Fitting an antibody to a charged helical surface

A helix lined with alanine and glycine offers a binder little to grip, and when lysine, arginine and glutamate surround those small residues, covering them also risks stripping water from charges. This was the problem posed by a site on a bacterial STAS/SEC14 domain-containing protein, for which an antibody Fv was varied round by round. Every structure and binding effect described here was computed, and none was measured.

Target sequence: MSVIRVEAQLTPGQLLEAVAQLPRSELKRFAEKVLALVPRQDRGRLSRTESSLLKKINQGVPEDLQARFDALVAKRQIGDLAAAEHDELLSLTEQLEALDAKRVGYLAELARYRRTSLPDLMTELGIKQPPYA

Starting antibody: VH: DVQLQESGPSLVKPSQTLSLTCSVTGDSGNSNLLSWIRKFPGNRLEYMGYVLYGGNAFYNPSLKSRISITRDTSKNQYYLDLNSVTTEDTATYYCANMFLDYWGQGTLVTVSA VL: DIVLTQSPATLSVTPGNSVSLSCRASQSVDNAVHWYQQKSHESPRLLIKYATERMSGIPSRFRGRGRGTRFRLSINSVETEDFGMYFCQQSYDTPRTFGGGTKLEIK

The two are predicted to dock like this:
């Protein structure tokens, strides 16, 4: 069998059109070779890496942390915040900001894993921008 | 191309604050998420933390009471402050993007009396 | 923290021979392990991401494999430009951690 080498730039669609012209037996063999290039676990299934990232991304703010933060904010709004409570509110704010940074870090890693941008991933996941103070 | 360059003092006395600057030049879609990493004598690497576009940072828990990572968007610069240093903080300090595929050249900081 | 243990600490090799470097994680990290090369007086260079994916421009003689807790970096037909330090790094959980490194040196 003679082989002729041709250098060309082809879109995936053009490659598919060429491959579709193969006899059925060769087309089946070619398709199995193409599938072998793709890791078996990423065809519509979440890898353990993706599942772990999604679990961490969907981990909410601890309910007691959020409730205490909200209570202190309400006291500040009516001028009823003691000095120790002001220090506590600052600490809670730092904790919430660190959790946000951690969540965005997981989102960015998932975007890297899926070879997409962070904004596109957030749109795909239906995630709004988090509110900031 | 993205280029990262660390700068700051090469010698810091114990108990002082180590302060470094990372200057970013060039264009990368992901260069605005910046990490700090250090390499100790003996080749141990430690991921110190990162800062996000909005200024929020995540720190390695081993450093959390001593570390601050900030940015100045007008200067395209990122800052590392490490408080209360000891000789065990002697290391080469690198800045890098979040995924560690673009690194600065590194700067050696020696903590010595 | 997830501990990555690299072995051996040092490999001496004659150019043209093949080597395999080991990285073991203290718990499963799935495929979230990345390999770096650091030559003398240079910054680390990412070779392979997610255990097996070579970065653009990395020669095909570098091959990564593994999943779970055991990972290996193979270098077929080592060239003189390949000697230096090699590190594995995990991004499965925070904080990100590195292995202790393997020094590849010319025999």
């Amino acid at each position: 069998m003679s082989v002729i080498r041709v250098e060309a730039q082809l879109t995936p669609g053009q490659l598919l059109e060429a491959v579709a012209q193969l006899p059925r037996s060769e087309l089946k063999r070619f398709a199995e070779k193409v599938l072998a290039l793709v890791p078996r676990q990423d065809r519509g299934r979440l890898s353990r890496t993706e599942s772990s990232l999604l679990k961490k991304i969907n981990q909410g703010v601890p309910e007691d942390l959020q409730a205490r933060f909200d209570a202190l904010v309400a006291k500040r709004q009516i001028g009823d915040l003691a000095a120790a409570e002001h220090d506590e509110l600052l600490s809670l704010t730092e904790q919430l900001e660190a959790l946000d940074a951690k969540r965005v870090g997981y989102l960015a890693e998932l975007a890297r894993y899926r070879r997409t941008s962070l904004p596109d991933l957030m749109t795909e996941l239906g995630i709004k921008q988090p509110p900031y103070a | 191309d993205v280029q990262l360059q660390e700068s700051g003092p090469s010698l810091v006395k114990p108990s002082q604050t180590l302060s470094l600057t990372c200057s970013v030049t060039g264009d990368s879609g992901n260069s605005n998420l910046l990490s700090w990493i250090r390499k100790f004598p003996g080749n141990r690497l430690e991921y110190m933390g990162y800062v996000l576009y909005g200024g929020n940072a995540f720190y390695n828990p081993s450093l959390k009471s001593r570390i601050s990572i900030t940015r100045d968007t007008s200067k395209n610069q990122y800052y590392l402050d490490l408080n209360s240093v000891t000789t065990e903080d002697t290391a080469t300090y690198y800045c890098a993007n979040m995924f560690l595929d673009y690194w600065g050249q590194g700067t050696l900081v020696t903590v010595s009396a | 923290d997830i501990v990555l243990t690299q072995s051996p600490a040092t490999l001496s090799v004659t150019p043209g021979n093949s080597v395999s470097l080991s990285c073991r994680a203290s718990q499963s990290v799935d495929n979230a392990v990345h390999w770096y090369q650091q030559k003398s007086h240079e910054s680390p260079r990412l070779l392979i991401k997610y255990a097996t994916e070579r970065m653009s421009g990395i020669p095909s003689r570098f091959r990564g494999r593994g999943r779970g807790t055991r990972f290996r970096l193979s270098i077929n037909s080592v060239e003189t430009e390949d000697f230096g330090m090699y590190f594995c790094q995990q991004s499965y959980d925070t904080p990100r951690t590195f292995g202790g490194g393997t020094k590849l040196e010319i025999k």

Numbering runs sequentially along each chain. Antibody residues are labelled heavy or light, and all others belong to the target.

In the starting model, heavy CDR-H2 and CDR-H3 lay along the target helix from Glu97 to Arg112. The light chain reached a second helix at Arg48, Thr49 and Lys56, and formed salt bridges with Lys56, Glu109 and Arg115. Each round was made from, and compared with, the best design so far.

Round 1 tried heavy Tyr50Asp/light Tyr50Lys, and the predicted effect was strongly negative. Heavy Tyr50, in CDR-H2, had covered target Ala101 and Gly105 and hydrogen-bonded to the Ala101 backbone. Light Tyr50, in CDR-L2, had bonded to Glu109 and rested against Arg112 and Tyr113. The variant could not be placed reliably. Plausibly, neither charged replacement could supply a tyrosine's combination of flat surface and hydroxyl group.

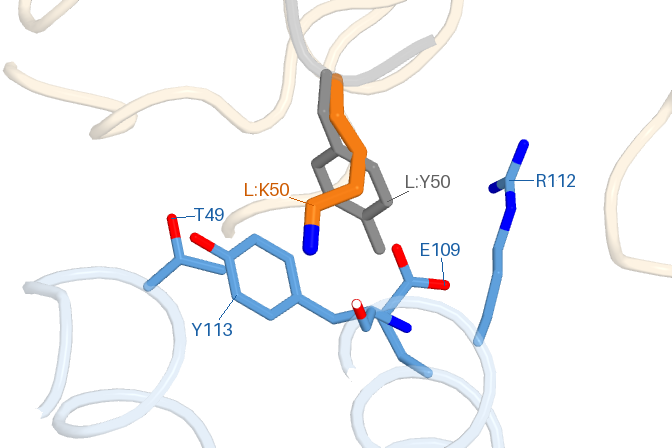
Light Tyr50Lys, overlaid on the earlier pose near target Thr49, Glu109, Arg112 and Tyr113, with the old side chain gray, the new one orange and the target's residues blue. The close-ups each come from a single predicted structure, whose polar contacts are dashed; the text goes by what most predictions agree on, which may be fewer bonds.

Round 2, heavy Met98Phe, brought a large predicted gain and was kept. Both side chains at this CDR-H3 position lay against target Gly105 and Ala108, so the difference was probably one of fit. Glycine and alanine leave a flat patch on a helix, which a rigid ring can cover more fully than a flexible methionine.

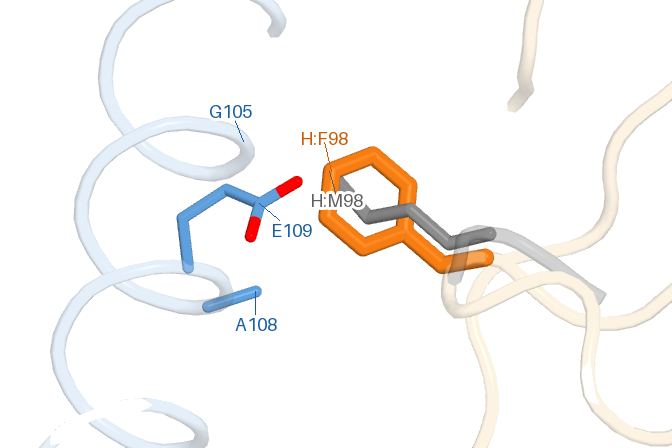
Heavy Met98Phe with target Gly105, Ala108 and Glu109.

In round 3, heavy Phe98Leu was predicted to diminish binding sharply. Leucine only grazed target Gly105 and Ala108. Since methionine and leucine are both hydrophobic, the position seemed to need the reach and flat face of the ring as well. Phenylalanine stayed.

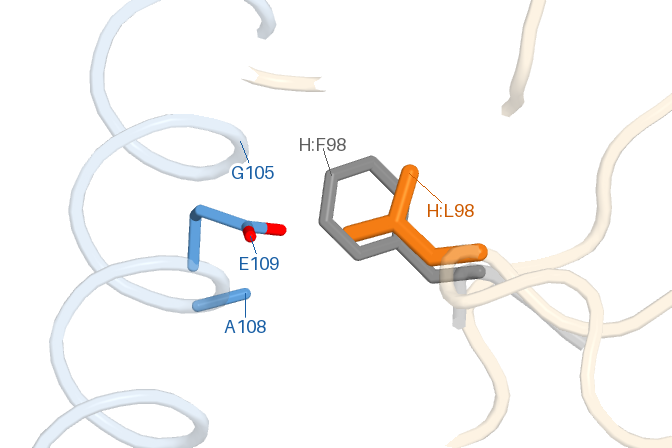
Heavy Phe98Leu with target Gly105, Ala108 and Glu109.

Round 4 combined heavy Phe58Ala/light Ser28Gly/light Asp93Gln, for a large predicted loss. Heavy Phe58 had leaned on target Lys102, light Asp93 in CDR-L3 had paired with Lys56 and bonded to Tyr106, and light Ser28 had no lasting contact. No dependable binding arrangement emerged. Removing a ring and a charge together may have been too costly, but their shares could not be separated.

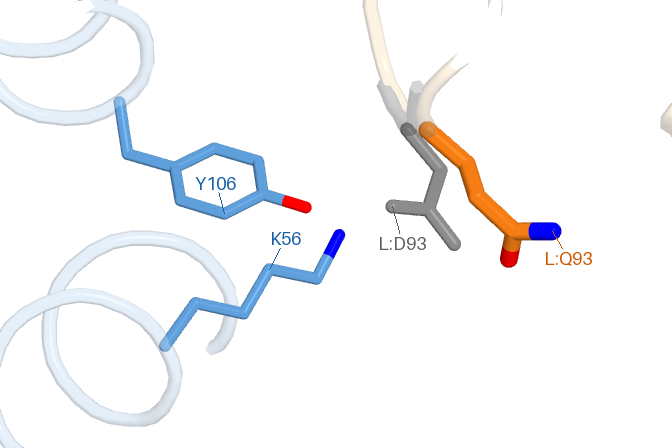
Light Asp93Gln, overlaid on the earlier pose, with target Lys56 and Tyr106.

For round 5, light Ser28Pro/light Asn31Gly, the predicted effect was negative. Position 28 stayed clear of the target, while glycine gave up the hydrogen bond from light Asn31 to target Thr49. Light Asp30 also lost its bonds to Thr49, and light Tyr92 left Ser52. New polar contacts to Arg112 and Lys102 did not compensate. Proline restricts a backbone and glycine loosens it, so either could have unsettled CDR-L1.

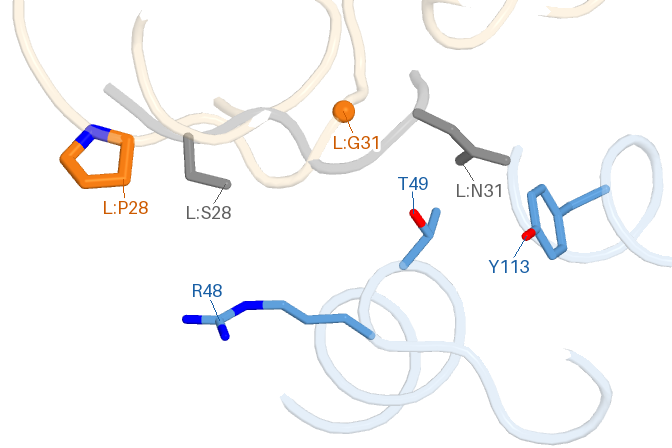
Light Asn31Gly and light Ser28Pro with target Arg48, Thr49 and Tyr113.

Round 6, heavy Leu52Ile/heavy Gly54Thr, was predicted to boost binding and became the best design so far. Isoleucine retained leucine's contacts with target Ala101 and Val104, and threonine reached Pro130, which glycine had not. Heavy Tyr53 settled against Val104 and Pro130, and heavy Asp101 formed a salt bridge with Arg112. The two beta-branched residues may have steadied CDR-H2, though neither was tested alone.

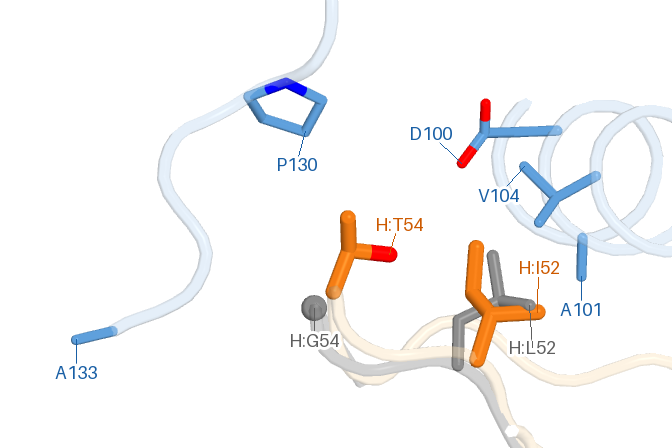
Heavy Leu52Ile and heavy Gly54Thr with target Asp100, Ala101, Val104, Pro130 and Ala133.

Round 7 introduced heavy Ser31Asp/heavy Tyr50His/light Tyr50Trp and gave a predicted loss. The aspartate, in CDR-H1, merely brushed target Leu118. Histidine preserved the bond to the Ala101 backbone but no longer covered Ala101 and Gly105. Tryptophan lay against Tyr113 and Thr49 but lacked the bond to Glu109. Each new ring thus did only part of a tyrosine's job, which may explain the result despite added packing on Ala101 and Lys102 elsewhere.

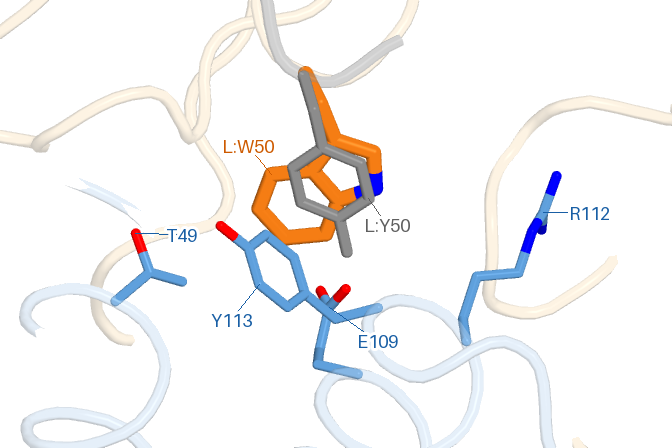
Light Tyr50Trp with target Thr49, Glu109, Arg112 and Tyr113.

In round 8, heavy Asn30Ser/heavy Ile52Val left predicted binding about the same and was not adopted. Neither residue at heavy position 30 engaged the target, and valine still met Ala101 and Val104. Heavy Ser31 gained contact with Leu118, and heavy Thr54 bonded to Asp100, without net benefit. Position 52 apparently tolerated a slightly smaller branched side chain.

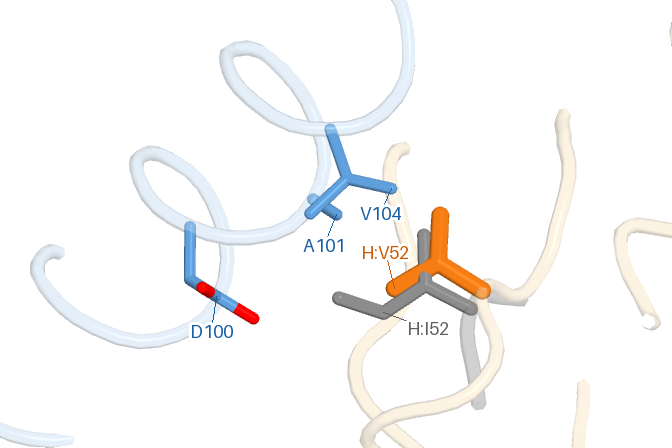
Heavy Ile52Val with target Asp100, Ala101 and Val104.

The predicted effect of round 9, heavy Phe99Val, was neutral, so phenylalanine remained. Valine kept the contact with target Arg112 but fell short of Ala108. Around Arg112, the heavy Asp101 salt bridge disappeared, as did an unfavorable approach by light Lys49, while light His34 gained a hydrogen bond. Light Ser91 also bonded to Glu109, and heavy Leu33 met Val104. These shifts may have balanced out, leaving this ring more dispensable than its neighbor at heavy 98.

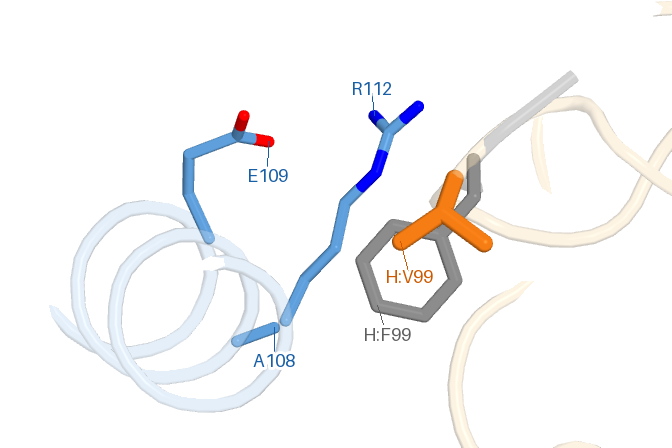
Heavy Phe99Val with target Ala108, Glu109 and Arg112.

A predicted loss followed heavy Ala57Gly/light Asp93Tyr in round 10. Heavy position 57 barely reached target Glu97, Ala98 and Ala101 with either residue. Light Tyr93 gave up the salt bridge to Lys56 and found no replacement partner. Light Thr94 also lost hold of Tyr106, and heavy Phe98 lost a contact with Glu109. The cost may have come from this wider loosening, with the bulky tyrosine or the flexible glycine as possible causes.

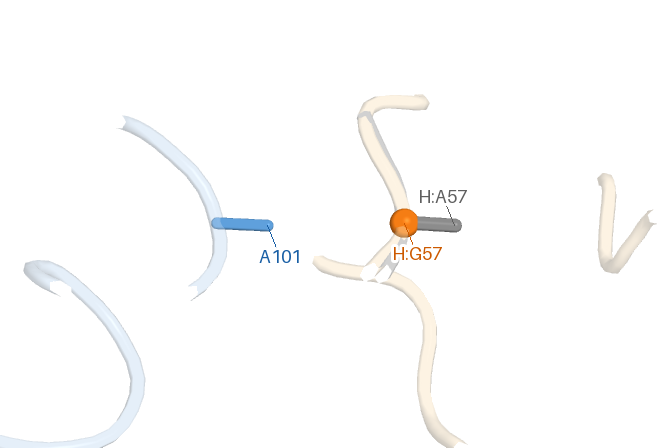
Heavy Ala57Gly with target Ala101.

Round 11 tested heavy Asn30Phe/heavy Tyr50Val/light Glu53Trp, which was predicted to diminish binding greatly. Heavy Asn30 had been uninvolved, but valine could not reproduce the ring or hydroxyl of heavy Tyr50 at target Ala101, and tryptophan removed the charge that paired light Glu53, in CDR-L2, with Arg115. Either loss might have mattered, and the model yielded no trustworthy complex to distinguish them.

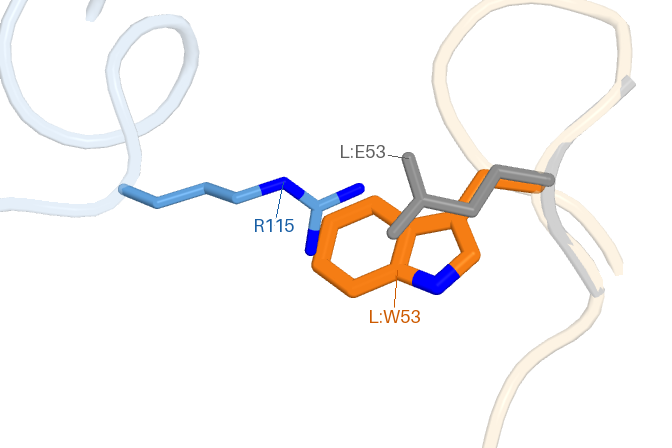
Light Glu53Trp, overlaid on the earlier pose, with target Arg115.

With heavy Phe99Arg/light Tyr92Leu in round 12, the predicted effect was strongly negative. Heavy Phe99 had lain on target Ala108 and Arg112, while light Tyr92 had touched Ser52 and bonded through its backbone to Lys56. The variant's placement was uncertain. Because valine had been tolerated at heavy 99, a new positive charge beside Arg112 was a likelier culprit than loss of that ring, although the light change could also have contributed.

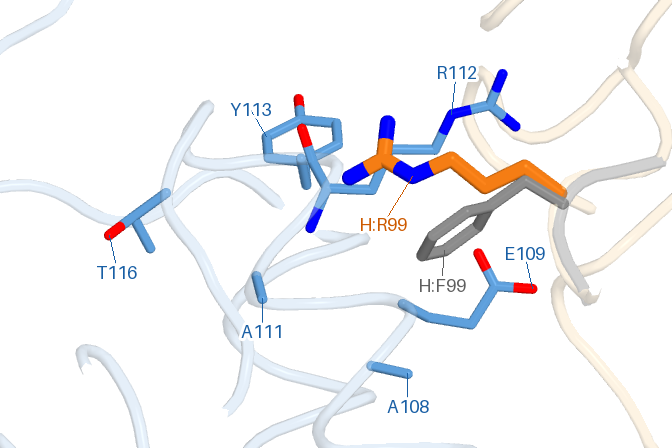
Heavy Phe99Arg, overlaid on the earlier pose, with target Ala108, Glu109, Arg112 and Tyr113.

Round 13, heavy Tyr50Ile/light Tyr50Leu, produced a large predicted loss. The complex again could not be modelled with confidence. Aliphatic side chains cannot make the tyrosines' hydrogen bonds to target Ala101 and Glu109, and they lack a flat face for Gly105 or Tyr113. Hydrophobicity alone appeared insufficient for this pair.

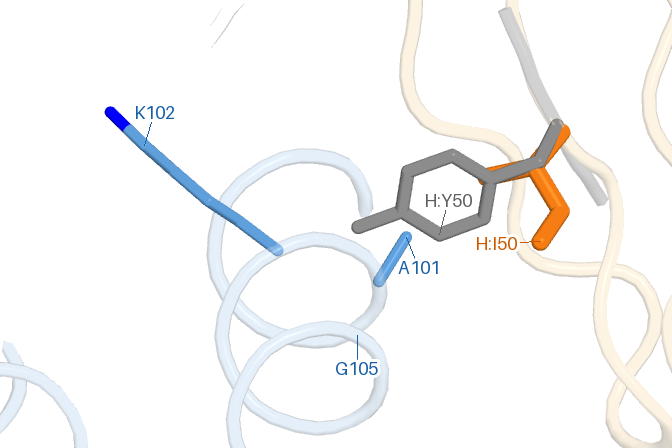
Heavy Tyr50Ile, overlaid on the earlier pose, with target Ala101, Lys102 and Gly105.

Round 14 made heavy Ser31Thr/heavy Tyr53Leu, with no appreciable predicted gain or loss, and was set aside. Heavy position 31 had no stable partner before or after. Leucine lost the contacts that heavy Tyr53 had made with target Val104, Pro130 and Tyr132. The contacts did not explain why this cost nothing, though packing at the edge of the site may simply have contributed little.

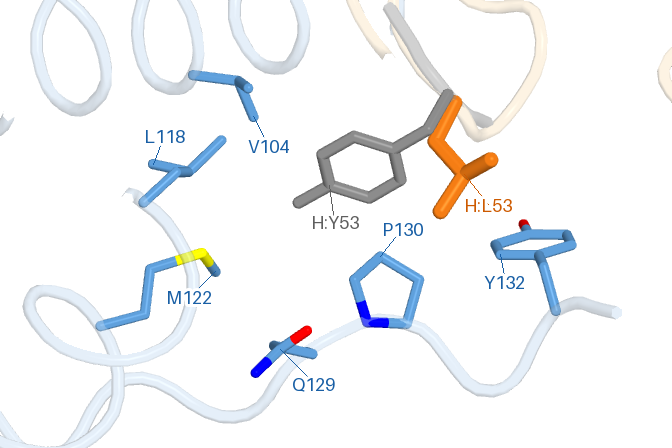
Heavy Tyr53Leu with target Val104, Pro130 and Tyr132.

In round 15, heavy Phe58Leu/light Asp30Glu/light Thr94Tyr gave a predicted gain, and all three changes were kept. Heavy Leu58 touched target Ala98 as well as Lys102. Light Tyr94, in CDR-L3, traded threonine's hydrogen bond to Tyr106 for packing across both Lys102 and Tyr106. Light Glu30 stayed against Arg48 but no longer bonded to Thr49. The Lys56 salt bridge and the Ser52 contact also went, and light Arg67 drew near the like charge of Arg48. Better enclosure of the hydrocarbon stem of Lys102 may have outweighed these costs, but no single change could be credited.

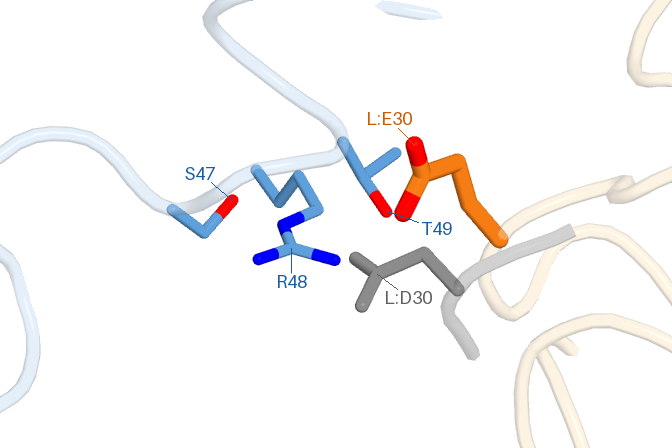
Light Asp30Glu with target Ser47, Arg48 and Thr49.

Round 16, heavy Tyr53Phe, was predicted to leave binding essentially unchanged, and tyrosine was retained. The ring stayed on target Val104 and exchanged Tyr132 for Pro130. The hydroxyl seemed unimportant, consistent with the earlier tolerance of leucine.

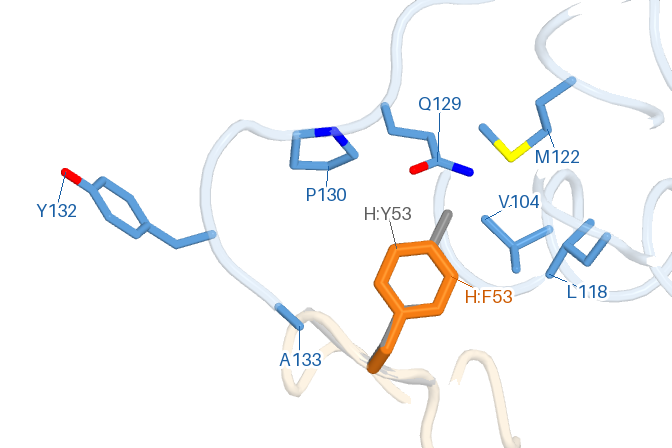
Heavy Tyr53Phe with target Val104, Pro130 and Tyr132.

The best design overall was that of round 15, carrying heavy Leu52Ile/Gly54Thr/Phe58Leu/Met98Phe and light Asp30Glu/Thr94Tyr. It had a confidently modelled interface and a large predicted gain over the start.

Final antibody: VH: DVQLQESGPSLVKPSQTLSLTCSVTGDSGNSNLLSWIRKFPGNRLEYMGYVIYTGNALYNPSLKSRISITRDTSKNQYYLDLNSVTTEDTATYYCANFFLDYWGQGTLVTVSA VL: DIVLTQSPATLSVTPGNSVSLSCRASQSVENAVHWYQQKSHESPRLLIKYATERMSGIPSRFRGRGRGTRFRLSINSVETEDFGMYFCQQSYDYPRTFGGGTKLEIK

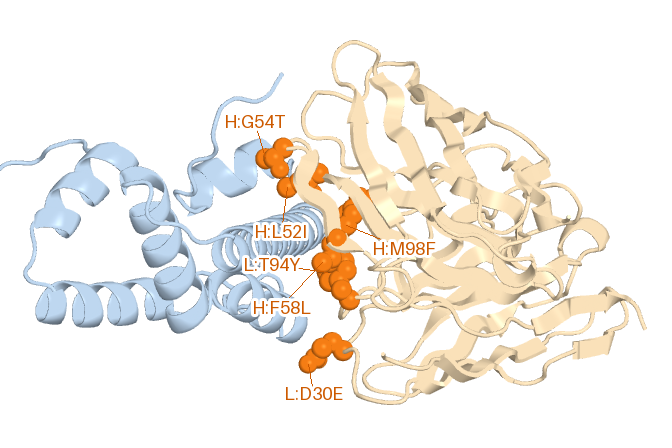
The whole final complex, with the target pale blue, the antibody pale orange and side chains that differ from the start as orange spheres.

For this target, the predictions favored flat rings over the small residues of the main helix. The clearest case was phenylalanine at heavy 98, on target Gly105 and Ala108. They also favored keeping tyrosine at heavy 50 and light 50, where it combined packing with hydrogen bonds to Ala101 and Glu109, although neither was changed alone. Branched hydrophobic residues suited heavy 52, and heavy Leu58 with light Tyr94 suited the region around Lys102 and Tyr106. Heavy 53 and 99 tolerated smaller nonpolar side chains.

Around this core, the best model paired target Glu109 with light Arg96, Arg112 with heavy Asp101 and Arg115 with light Glu53, and bonded Thr49 to light Asn31, whereas the Lys56 salt bridge was expendable. The predictions argued against an aliphatic residue at heavy 98 and, less directly, against replacing the paired tyrosines, putting positive charge beside Arg112, or introducing proline and glycine into CDR-L1.